# Reading the interface between a minibinder and a flavodoxin-domain protein

## The site and the starting design

A histidine in a short loop, just after the target's first strand, is the most distinctive residue of this site: it sits among small and polar neighbors and can hydrogen-bond as well as offer a flat ring. The target is a flavodoxin domain-containing protein from Tetragenococcus halophilus, and the binder is an 87-residue minibinder. No laboratory measurement of affinity stands behind what follows; structures and outcomes alike are computed.

Target sequence: MNILIIYTSKHGFTQECADYLATNIPHKTVVVDLDITYETSFDEYDWIIIGSPIYMGDTRKKVRTYCQENLAELLQQKVALFISCAISTQVDEYFKKGFPPQLYKNAKVSLNFGGELRRNQLNLYERKLTDMVLKKQAEPQGLLYENMEQLIELIGS

Starting binder sequence: MRRLTLAEAFDDFLSELRRLANYALAFARNPNPSSSDLADAGRVGRYEYDKNAPPPSPEDRRRFRRFARRRRRRILRDFRRDARRAR

Predicted complex (target, then binder):
């Protein structure tokens, strides 16, 4: 089984998620940093995993553009989507907004792998929401290993 | 070209160093011959995890050191530019 992981990352967190998956999936895995290079051949892969951080309330434009440009081929493949986001209550809206609707609908799974709270990356609404959560002593989460293991198990052996 | 505050420029600098450190970890953990793609200048960002591949050769290690040196220079150059232009 051959696995492709495509990601963008600004601060390295999403990169760490991609590397965790690649290290722990028991199959040959190719990792592509979409901020540096570009992958357009999908036929040799049994699974395609696509991930982005949430920055200013959105997935990064490079991943949105990539998914749209390759939509027809991606719809023919087993696709898993992930985001890295510290704000768990917004996850569903981020997926709906952050990926082409047909791809999100067709994906086998869409998972948040967690995030680092970085206030300067939040829009005004997200800052207000986060400030309220911290006052109630709810903690934003780091890496959500259970969710990454869920994807690893779904891919299987 | 957006102007950054000094704090934003420094945060970008640290983030780029973290990303480079993550590539160094990926190279160290990846015994696959395709790790030479990480070592090649200008091609960093596509690599293969294959637990059955041999460890990096001495030439792969030299290529990675060259890449890392070039990337550190770029990161520092970008920070100096952004700090000079800071709001």
């Amino acid at each position: 089984m051959n696995i492709l992981i495509i990601y963008t990352s600004k601060h390295g967190f999403t990169q760490e998620c991609a590397d965790y998956l690649a290290t722990n999936i028991p199959h040959k895995t190719v990792v592509v940093d979409l901020d540096i290079t570009y992958e357009t051949s999908f036929d040799e892969y049994d699974w395609i995993i696509i991930g982005s951080p949430i920055y200013m309330g959105d997935t990064r434009k490079k991943v949105r553009t990539y998914c749209q440009e390759n939509l027809a081929e991606l719809l023919q493949q087993k696709v898993a989507l992930f985001i890295s986001c510290a704000i768990s209550t917004q996850v569903d809206e981020y997926f709906k907004k952050g990926f082409p609707p047909q791809l999100y609908k067709n994906a086998k799974v869409s998972l948040n792998f967690g995030g680092e709270l970085r206030r300067n990356q939040l829009n005004l609404y997200e800052r207000k929401l986060t400030d309220m959560v911290l006052k109630k002593q709810a903690e934003p989460q780091g890496l959500l290993y259970e969710n990454m293991e869920q994807l690893i198990e779904l891919i299987g052996s | 070209m957006r102007r950054l505050t000094l704090a934003e420029a420094f945060d970008d600098f640290l983030s780029e160093l973290r990303r480079l450190a993550n590539y160094a970890l990926a190279f160290a953990r990846n015994p696959n011959p395709s790790s030479s793609d990480l070592a090649d200048a200008g091609r960093v960002g596509r690599y293969e995890y294959d637990k059955n591949a041999p460890p990096p050769s001495p030439e792969d290690r030299r290529r990675f050191r060259r890449f890392a040196r070039r990337r550190r220079r770029r990161i520092l150059r970008d920070f100096r530019r952004d700090a000079r232009r800071a709001r």

The histidine is H11, in the target loop S9, K10, H11, G12. Beside it runs a target helix carrying F13, Q15, E16, D19, A22 and T23, and next to that a strand, T29 to D33. The site therefore mixes a polar loop, acidic residues (E16, D19, D33, E39) and a greasy strip of valines.

The starting binder met it with two main elements. Its helix 1 lay over the loop and the target helix, using D11, D12, S15, R18, R19, N22 and Y23. Its short strand, R46 to Y49, ran along the target strand, with backbone hydrogen bonds from G45 to D33, Y47 to V31 and Y49 to T29. This design was the first running best.

## The K28 corner and the first helix

Trial 1 tested the mutation D50R. Binder D50 sits in the loop just after the strand, where it rested against target K28 and formed a salt bridge with it. The interaction made by the D50R variant was predicted to lose strength against the running best, so D50 stayed. The new arginine still lay against K28, but the salt bridge was gone. The likely reason is charge: an acidic partner for a lysine had been replaced by another positive side chain.

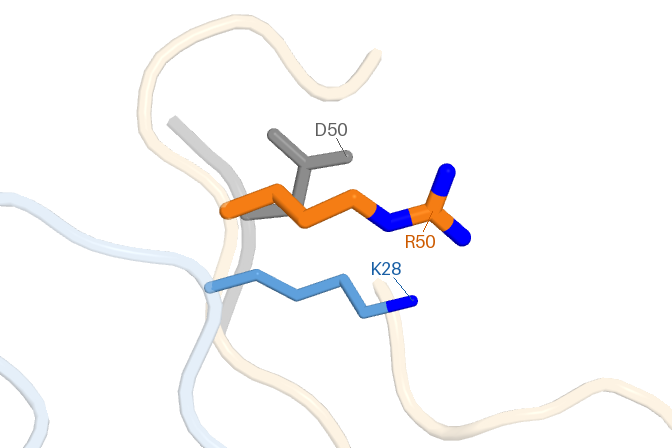
Close-up of D50R, with the old side chain in gray, the new one in orange and the target's K28 in blue. Only one of the repeated predictions is pictured each time, with dashes for its possible hydrogen bonds; the description keeps to bonds found in a majority of the models.

Trial 2 combined two mutations, R18L + D50E. Binder R18, in the middle of helix 1, hydrogen-bonded to the backbone of target H11 and formed salt bridges with E16 and E116, although it also sat near the like-charged R118. D50 was again the partner of K28. Predicted binding affinity following R18L + D50E turned out much lower, and neither mutation was kept. The model gave no dependable placement for the complex, so there are no new contacts to read. Since D50E preserves the negative charge, losing the arginine's positive charge beside two glutamates is the likelier cause, but this pair cannot prove it.

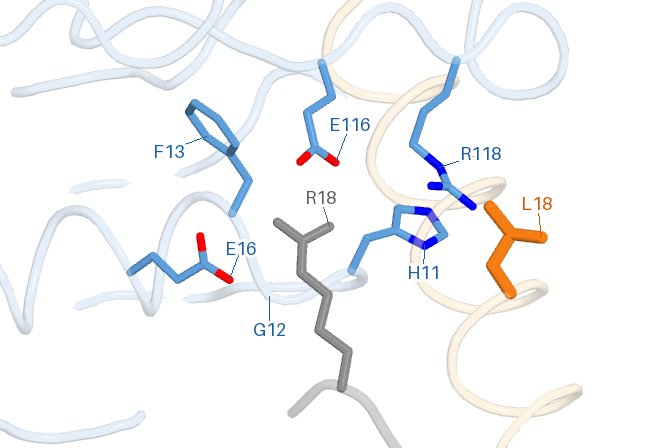
Close-up of R18L, with the variant laid onto the earlier design's pose, near target residues H11, G12, F13, E16, E116 and R118.

## The middle of the strand and its helical neighbor

Trial 3 tested Y47L. Binder Y47 lies mid-strand. Its side chain hydrogen-bonded to target D19 and rested against V31, while its backbone paired with V31. Following Y47L, the target was predicted to be bound better than by the running best, and the leucine was carried forward. The backbone pairing survived, but the leucine side chain made no steady contact of its own. Elsewhere, binder R29 gained a salt bridge with D19, and Y49 lost its contact with T23. One tentative reading is that acidic D19 is better served by a positive charge than by a tyrosine hydroxyl.

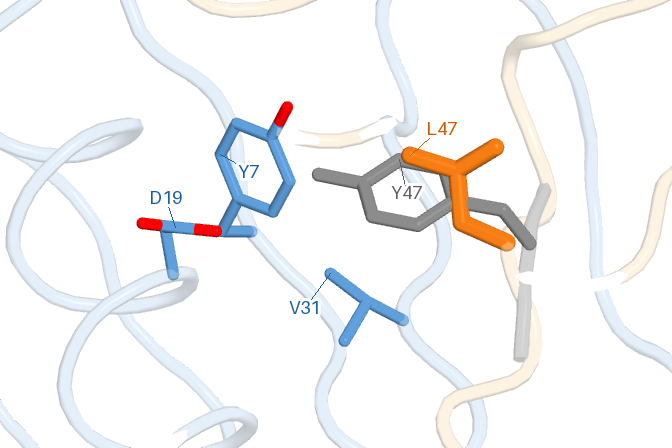
Close-up of Y47L, near target residues Y7, D19 and V31.

Trial 4 tested N22R. Binder N22, toward the end of helix 1, hydrogen-bonded to the backbone of G12 and to Q15 and E16 on the target, and lay against the last two. The N22R variant was predicted to bind far less strongly than the running best, so the asparagine stayed. R22 still touched Q15 and E16 and formed a salt bridge with E16, but the hydrogen bonds to G12 and Q15 disappeared. Around it, R18 lost its salt bridges with E16 and E116, and S15 no longer rested against H11. Probably the longer, charged side chain was too bulky for a spot that suited a compact polar one; its new salt bridge did not make up the difference.

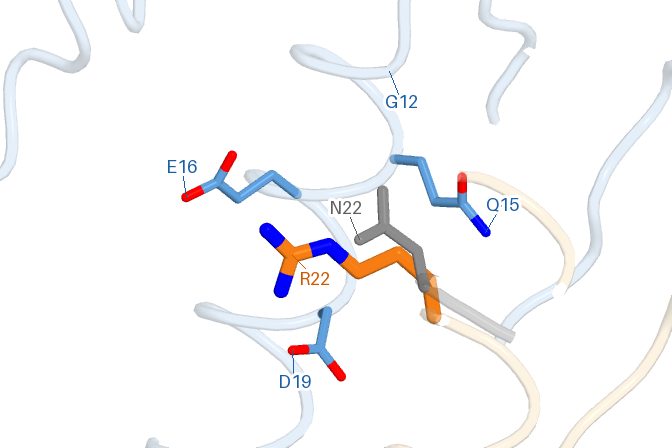
Close-up of N22R, near target residues G12, Q15, E16 and D19.

## I36, then back to the histidine loop

Trial 5 tested F67L. Binder F67 is on helix 3, at the margin of the interface, where its ring rested against target I36. Under F67L, the interface was predicted to become neither stronger nor weaker, and the phenylalanine was retained. The smaller leucine made no lasting contact with the target. This suggests that the greasy touch on I36 contributed little.

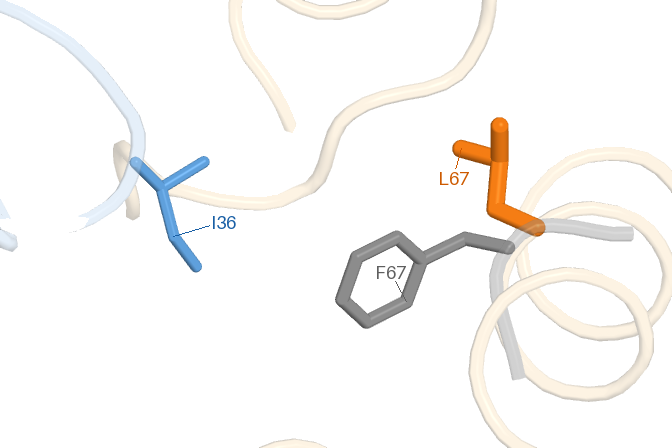
Close-up of F67L, near target residue I36.

Trial 6 returned to position 18 with a single mutation, R18G. As before, R18 reached the backbone of H11 and the acidic pair E16 and E116. The interaction made by the R18G variant was predicted to lose a great deal of strength against the running best, and R18 stayed. Glycine touched nothing on the target. Its neighbors rearranged: D11 exchanged its salt bridge with R118 for one with K10, and S15 exchanged its contacts with H11 for a hydrogen bond to the backbone of K10. Here position 18 was changed alone, so the loss belongs to it. As with R18L, the positive charge facing the glutamates had been removed, which is the probable reason.

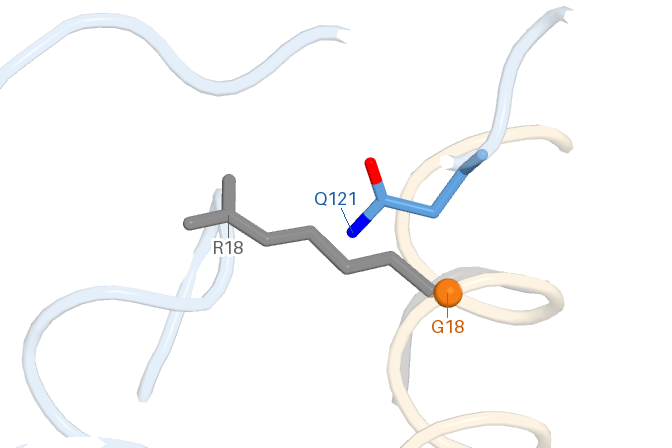
Close-up of R18G, with the old binder laid onto the new pose, near target residue Q121.

Trial 7 tested R19K, one residue along helix 1. In the running best, the R19 side chain rested against target G12 and formed salt bridges with D33 and D35, while its backbone hydrogen-bonded to Q15. Predicted binding affinity following R19K turned out higher, and the lysine was carried forward. K19 gave up both salt bridges, but it hydrogen-bonded to the backbone of S9 and lay against S9, K10, G12 and Q15; the backbone bond to Q15 remained. Binder E48 lost its contact with V30. A plausible reason is that the slimmer lysine fitted more closely against the loop, which more than repaid the lost salt bridges.

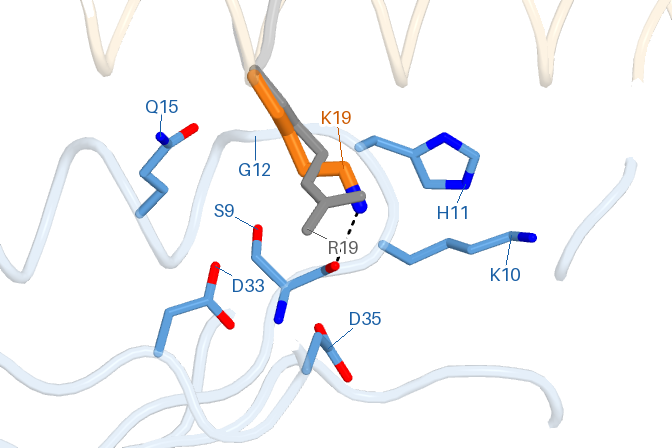
Close-up of R19K, near target residues S9, K10, H11, G12, Q15, D33 and D35.

## The strand pairing

Trial 8 combined P31A + L47R. Binder P31 sits in a loop and had no steady contact with the target. L47 contributed only its backbone pairing with V31. Following P31A + L47R, the target was predicted to be bound better than by the running best, and both mutations were carried forward. A31 still touched nothing. R47 kept the backbone pairing, and its side chain added a salt bridge with D19, a hydrogen bond to Y7 and contact with Y7 and V31. Binder R29 lost its salt bridge with D19, while N22 traded a hydrogen bond to E16 for one to the backbone of G12. The new contacts at position 47 make the charge match with D19 a reasonable explanation, though the effect of P31A was not separated out.

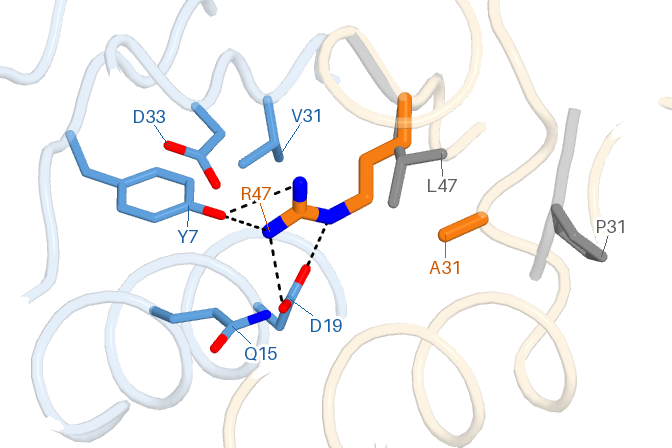
Close-up of L47R and P31A, near target residues Y7, Q15, D19, V31 and D33.

Trial 9 tested G45P. Binder G45, just before the strand, paired backbone to backbone with target D33. The G45P variant was predicted to bind far less strongly than the running best, so the glycine stayed. The pairing with D33 vanished and the whole binder shifted on the target; R18 lost its contact with F13, and N22 its bond to the backbone of G12. Proline's rigid ring restricts the backbone, which probably upset the start of the strand pairing.

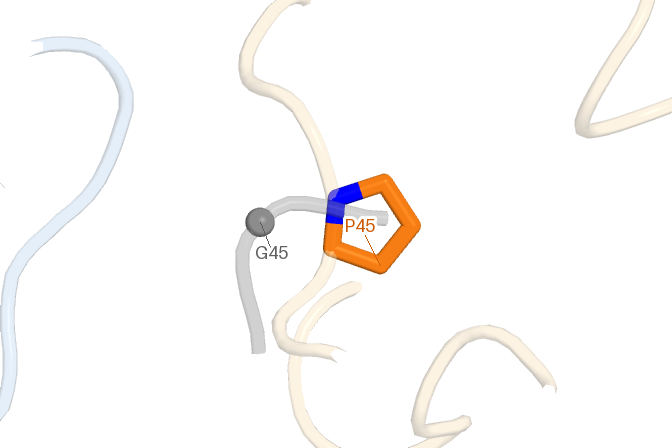
Close-up of G45P, with the old binder laid onto the new pose and no target residue near enough to be drawn.

## The I36 margin, E39 and the loop again

Trial 10 tested R71M. Binder R71, on helix 3 near F67, rested against target I36. Under R71M, the interface was predicted to become neither stronger nor weaker, and the arginine was retained. Methionine made no steady contact, and binder Y23 lost its hydrogen bond to Y7. As with F67L, the likely lesson is that contact with I36 from helix 3 matters little.

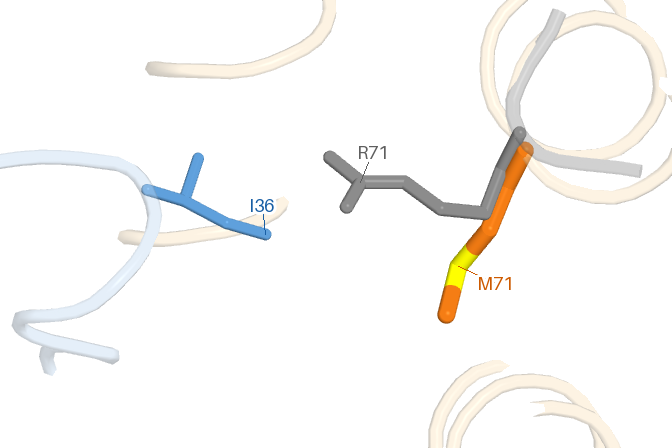
Close-up of R71M, near target residue I36.

Trial 11 combined D12E + R46Y. Binder D12, on helix 1, formed a salt bridge with target K10. R46, at the start of the strand, lay against V30 and V32, formed a salt bridge with E39 and hydrogen-bonded to Y45. The interaction made by the D12E + R46Y variant was predicted to lose a great deal of strength against the running best, and neither mutation was kept. E12 preserved the salt bridge with K10. Y46 touched V30, V32, T37 and E39 and hydrogen-bonded to E39, but it lost the salt bridge and the bond to Y45. The missing positive charge opposite E39 is the likelier cause, although the two mutations were never tested apart.

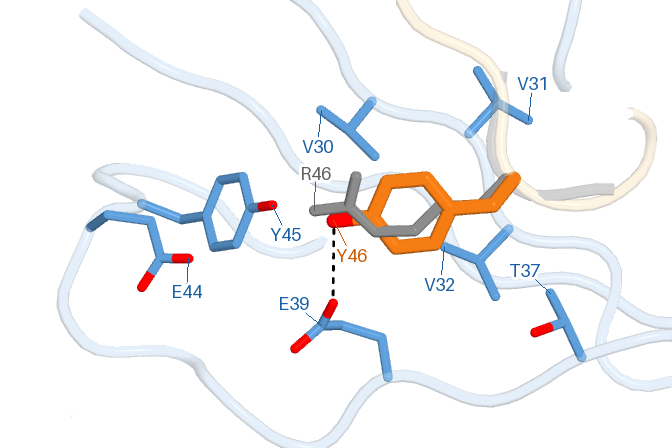
Close-up of R46Y, near target residues V30, V31, V32, T37, E39, E44 and Y45.

Trial 12 combined K19Q + N22D. K19 held the loop through S9, K10, G12 and Q15; N22 hydrogen-bonded to the backbone of G12 and to Q15, and rested against Q15. Predicted binding affinity following K19Q + N22D turned out much lower, and both original residues stayed. Q19 kept its contact with G12 and the backbone bond to Q15, but lost the rest. D22 made no favorable contact and sat close to the like-charged E16. S15 gained a hydrogen bond to the backbone of H11. Repulsion between D22 and E16 may have contributed, but the shares of the two mutations cannot be divided.

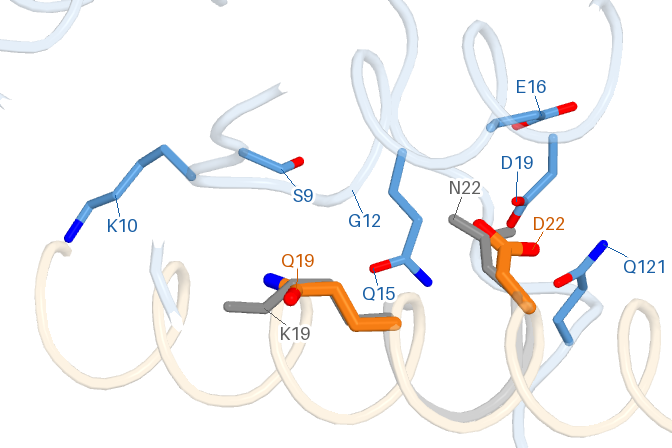
Close-up of K19Q and N22D, with the old binder laid onto the new pose, near target residues S9, K10, G12, Q15, E16, D19 and Q121.

## The end of the strand and beyond

Trial 13 tested Y49F. Binder Y49, at the end of the strand, hydrogen-bonded to target D19, lay against D19, A22 and V31, and paired through its backbone with T29. Following Y49F, the target was predicted to be bound worse than by the running best, so the tyrosine stayed. Phenylalanine kept the ring contacts and the pairing but lost the bond to D19. Nearby, K19 lost its contact with K10, and R47 its contacts with Y7 and V31. The missing hydroxyl, the only chemical difference between the two side chains, probably accounts for the drop.

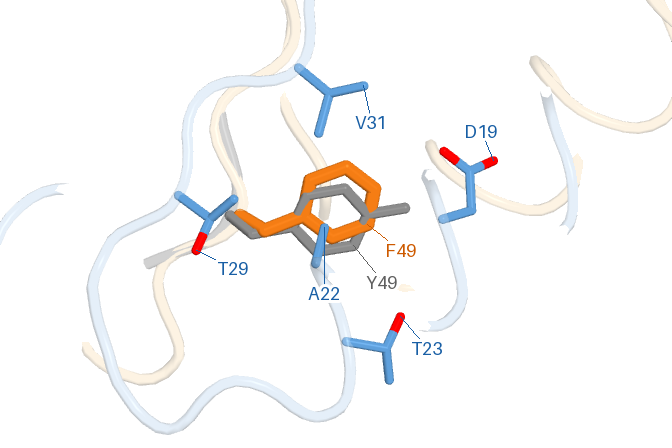
Close-up of Y49F, near target residues D19, A22, T23, T29 and V31.

Trial 14 tested R2V. Binder R2 lies near the start of the chain, in a loop, and made no steady contact with the target. The R2V variant was predicted to bind as strongly as the running best, and the arginine was retained. Valine made no steady contact either, which fits a position outside the working interface.

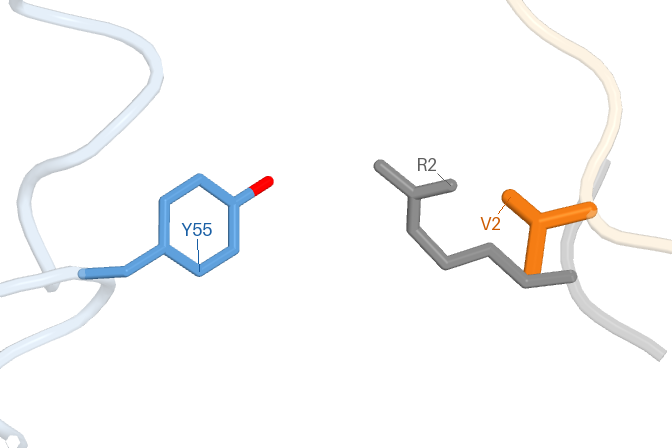
Close-up of R2V, near target residue Y55.

Trial 15 combined Y23K + Y49E. Binder Y23, on helix 1, hydrogen-bonded to target Y7 and D33 and lay against D33 and I36; Y49 held D19, A22, V31 and T29 as before. Under Y23K + Y49E, the interface was predicted to become far weaker, and both tyrosines stayed. The modelled complex was too uncertain to supply new contacts. Placing a negative glutamate near D19 is one plausible problem, but the contribution of each mutation remains unknown.

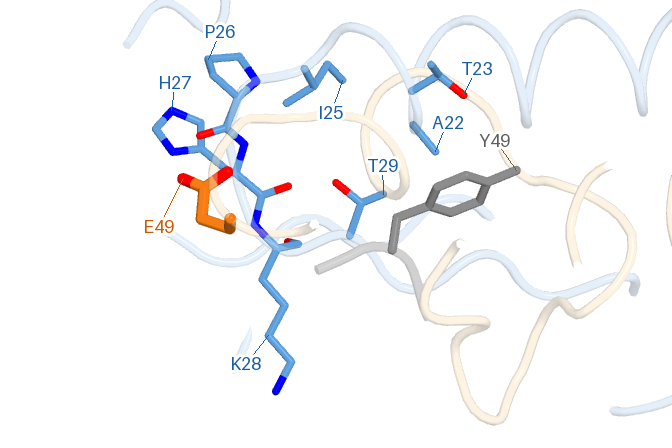
Close-up of Y49E, with the variant laid onto the earlier design's pose, near target residues A22, T23, I25, P26, H27, K28 and T29.

## The overall best design

The overall best was the design from trial 8, which differs from the start by R19K, P31A and Y47R. It was predicted to bind far better than the starting design.

Final binder sequence: MRRLTLAEAFDDFLSELRKLANYALAFARNANPSSSDLADAGRVGRREYDKNAPPPSPEDRRRFRRFARRRRRRILRDFRRDARRAR

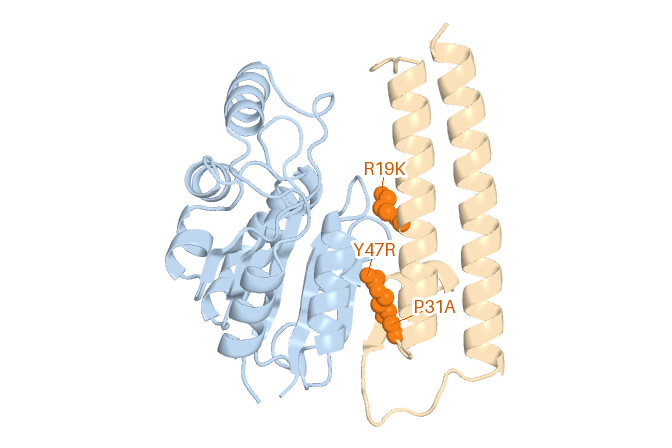
The whole final complex, with the target in pale blue, the binder in pale orange and the side chains that differ from the start as orange spheres.

## What this target wants from a binder

The predictions favor a binder that matches the target's charges while keeping its strand pairing intact. On helix 1, position 18 wants arginine facing E16; both replacements that removed its charge did badly, one of them on its own. Position 19 favors lysine over arginine, close against the S9 to G12 loop. Position 22 favors asparagine: arginine was poor there, and aspartate was poor in company with K19Q.

On the strand, position 47 favors a positive side chain for D19, with the caution that L47R arrived alongside P31A. Position 49 favors tyrosine, whose ring and hydroxyl both appear useful. Position 45 favors glycine over proline, and position 46 probably favors arginine opposite E39. Next to K28, position 50 favors aspartate over arginine.

Avoid adding negative charge near E16 or D19, putting positive charge in place of D50, or stiffening the backbone where the strand pairing begins. Y23 is best left alone until it is tested singly. Positions 67 and 71, at the I36 margin, and position 2 tolerated the changes tried, so they offer more freedom but little evidence of gain.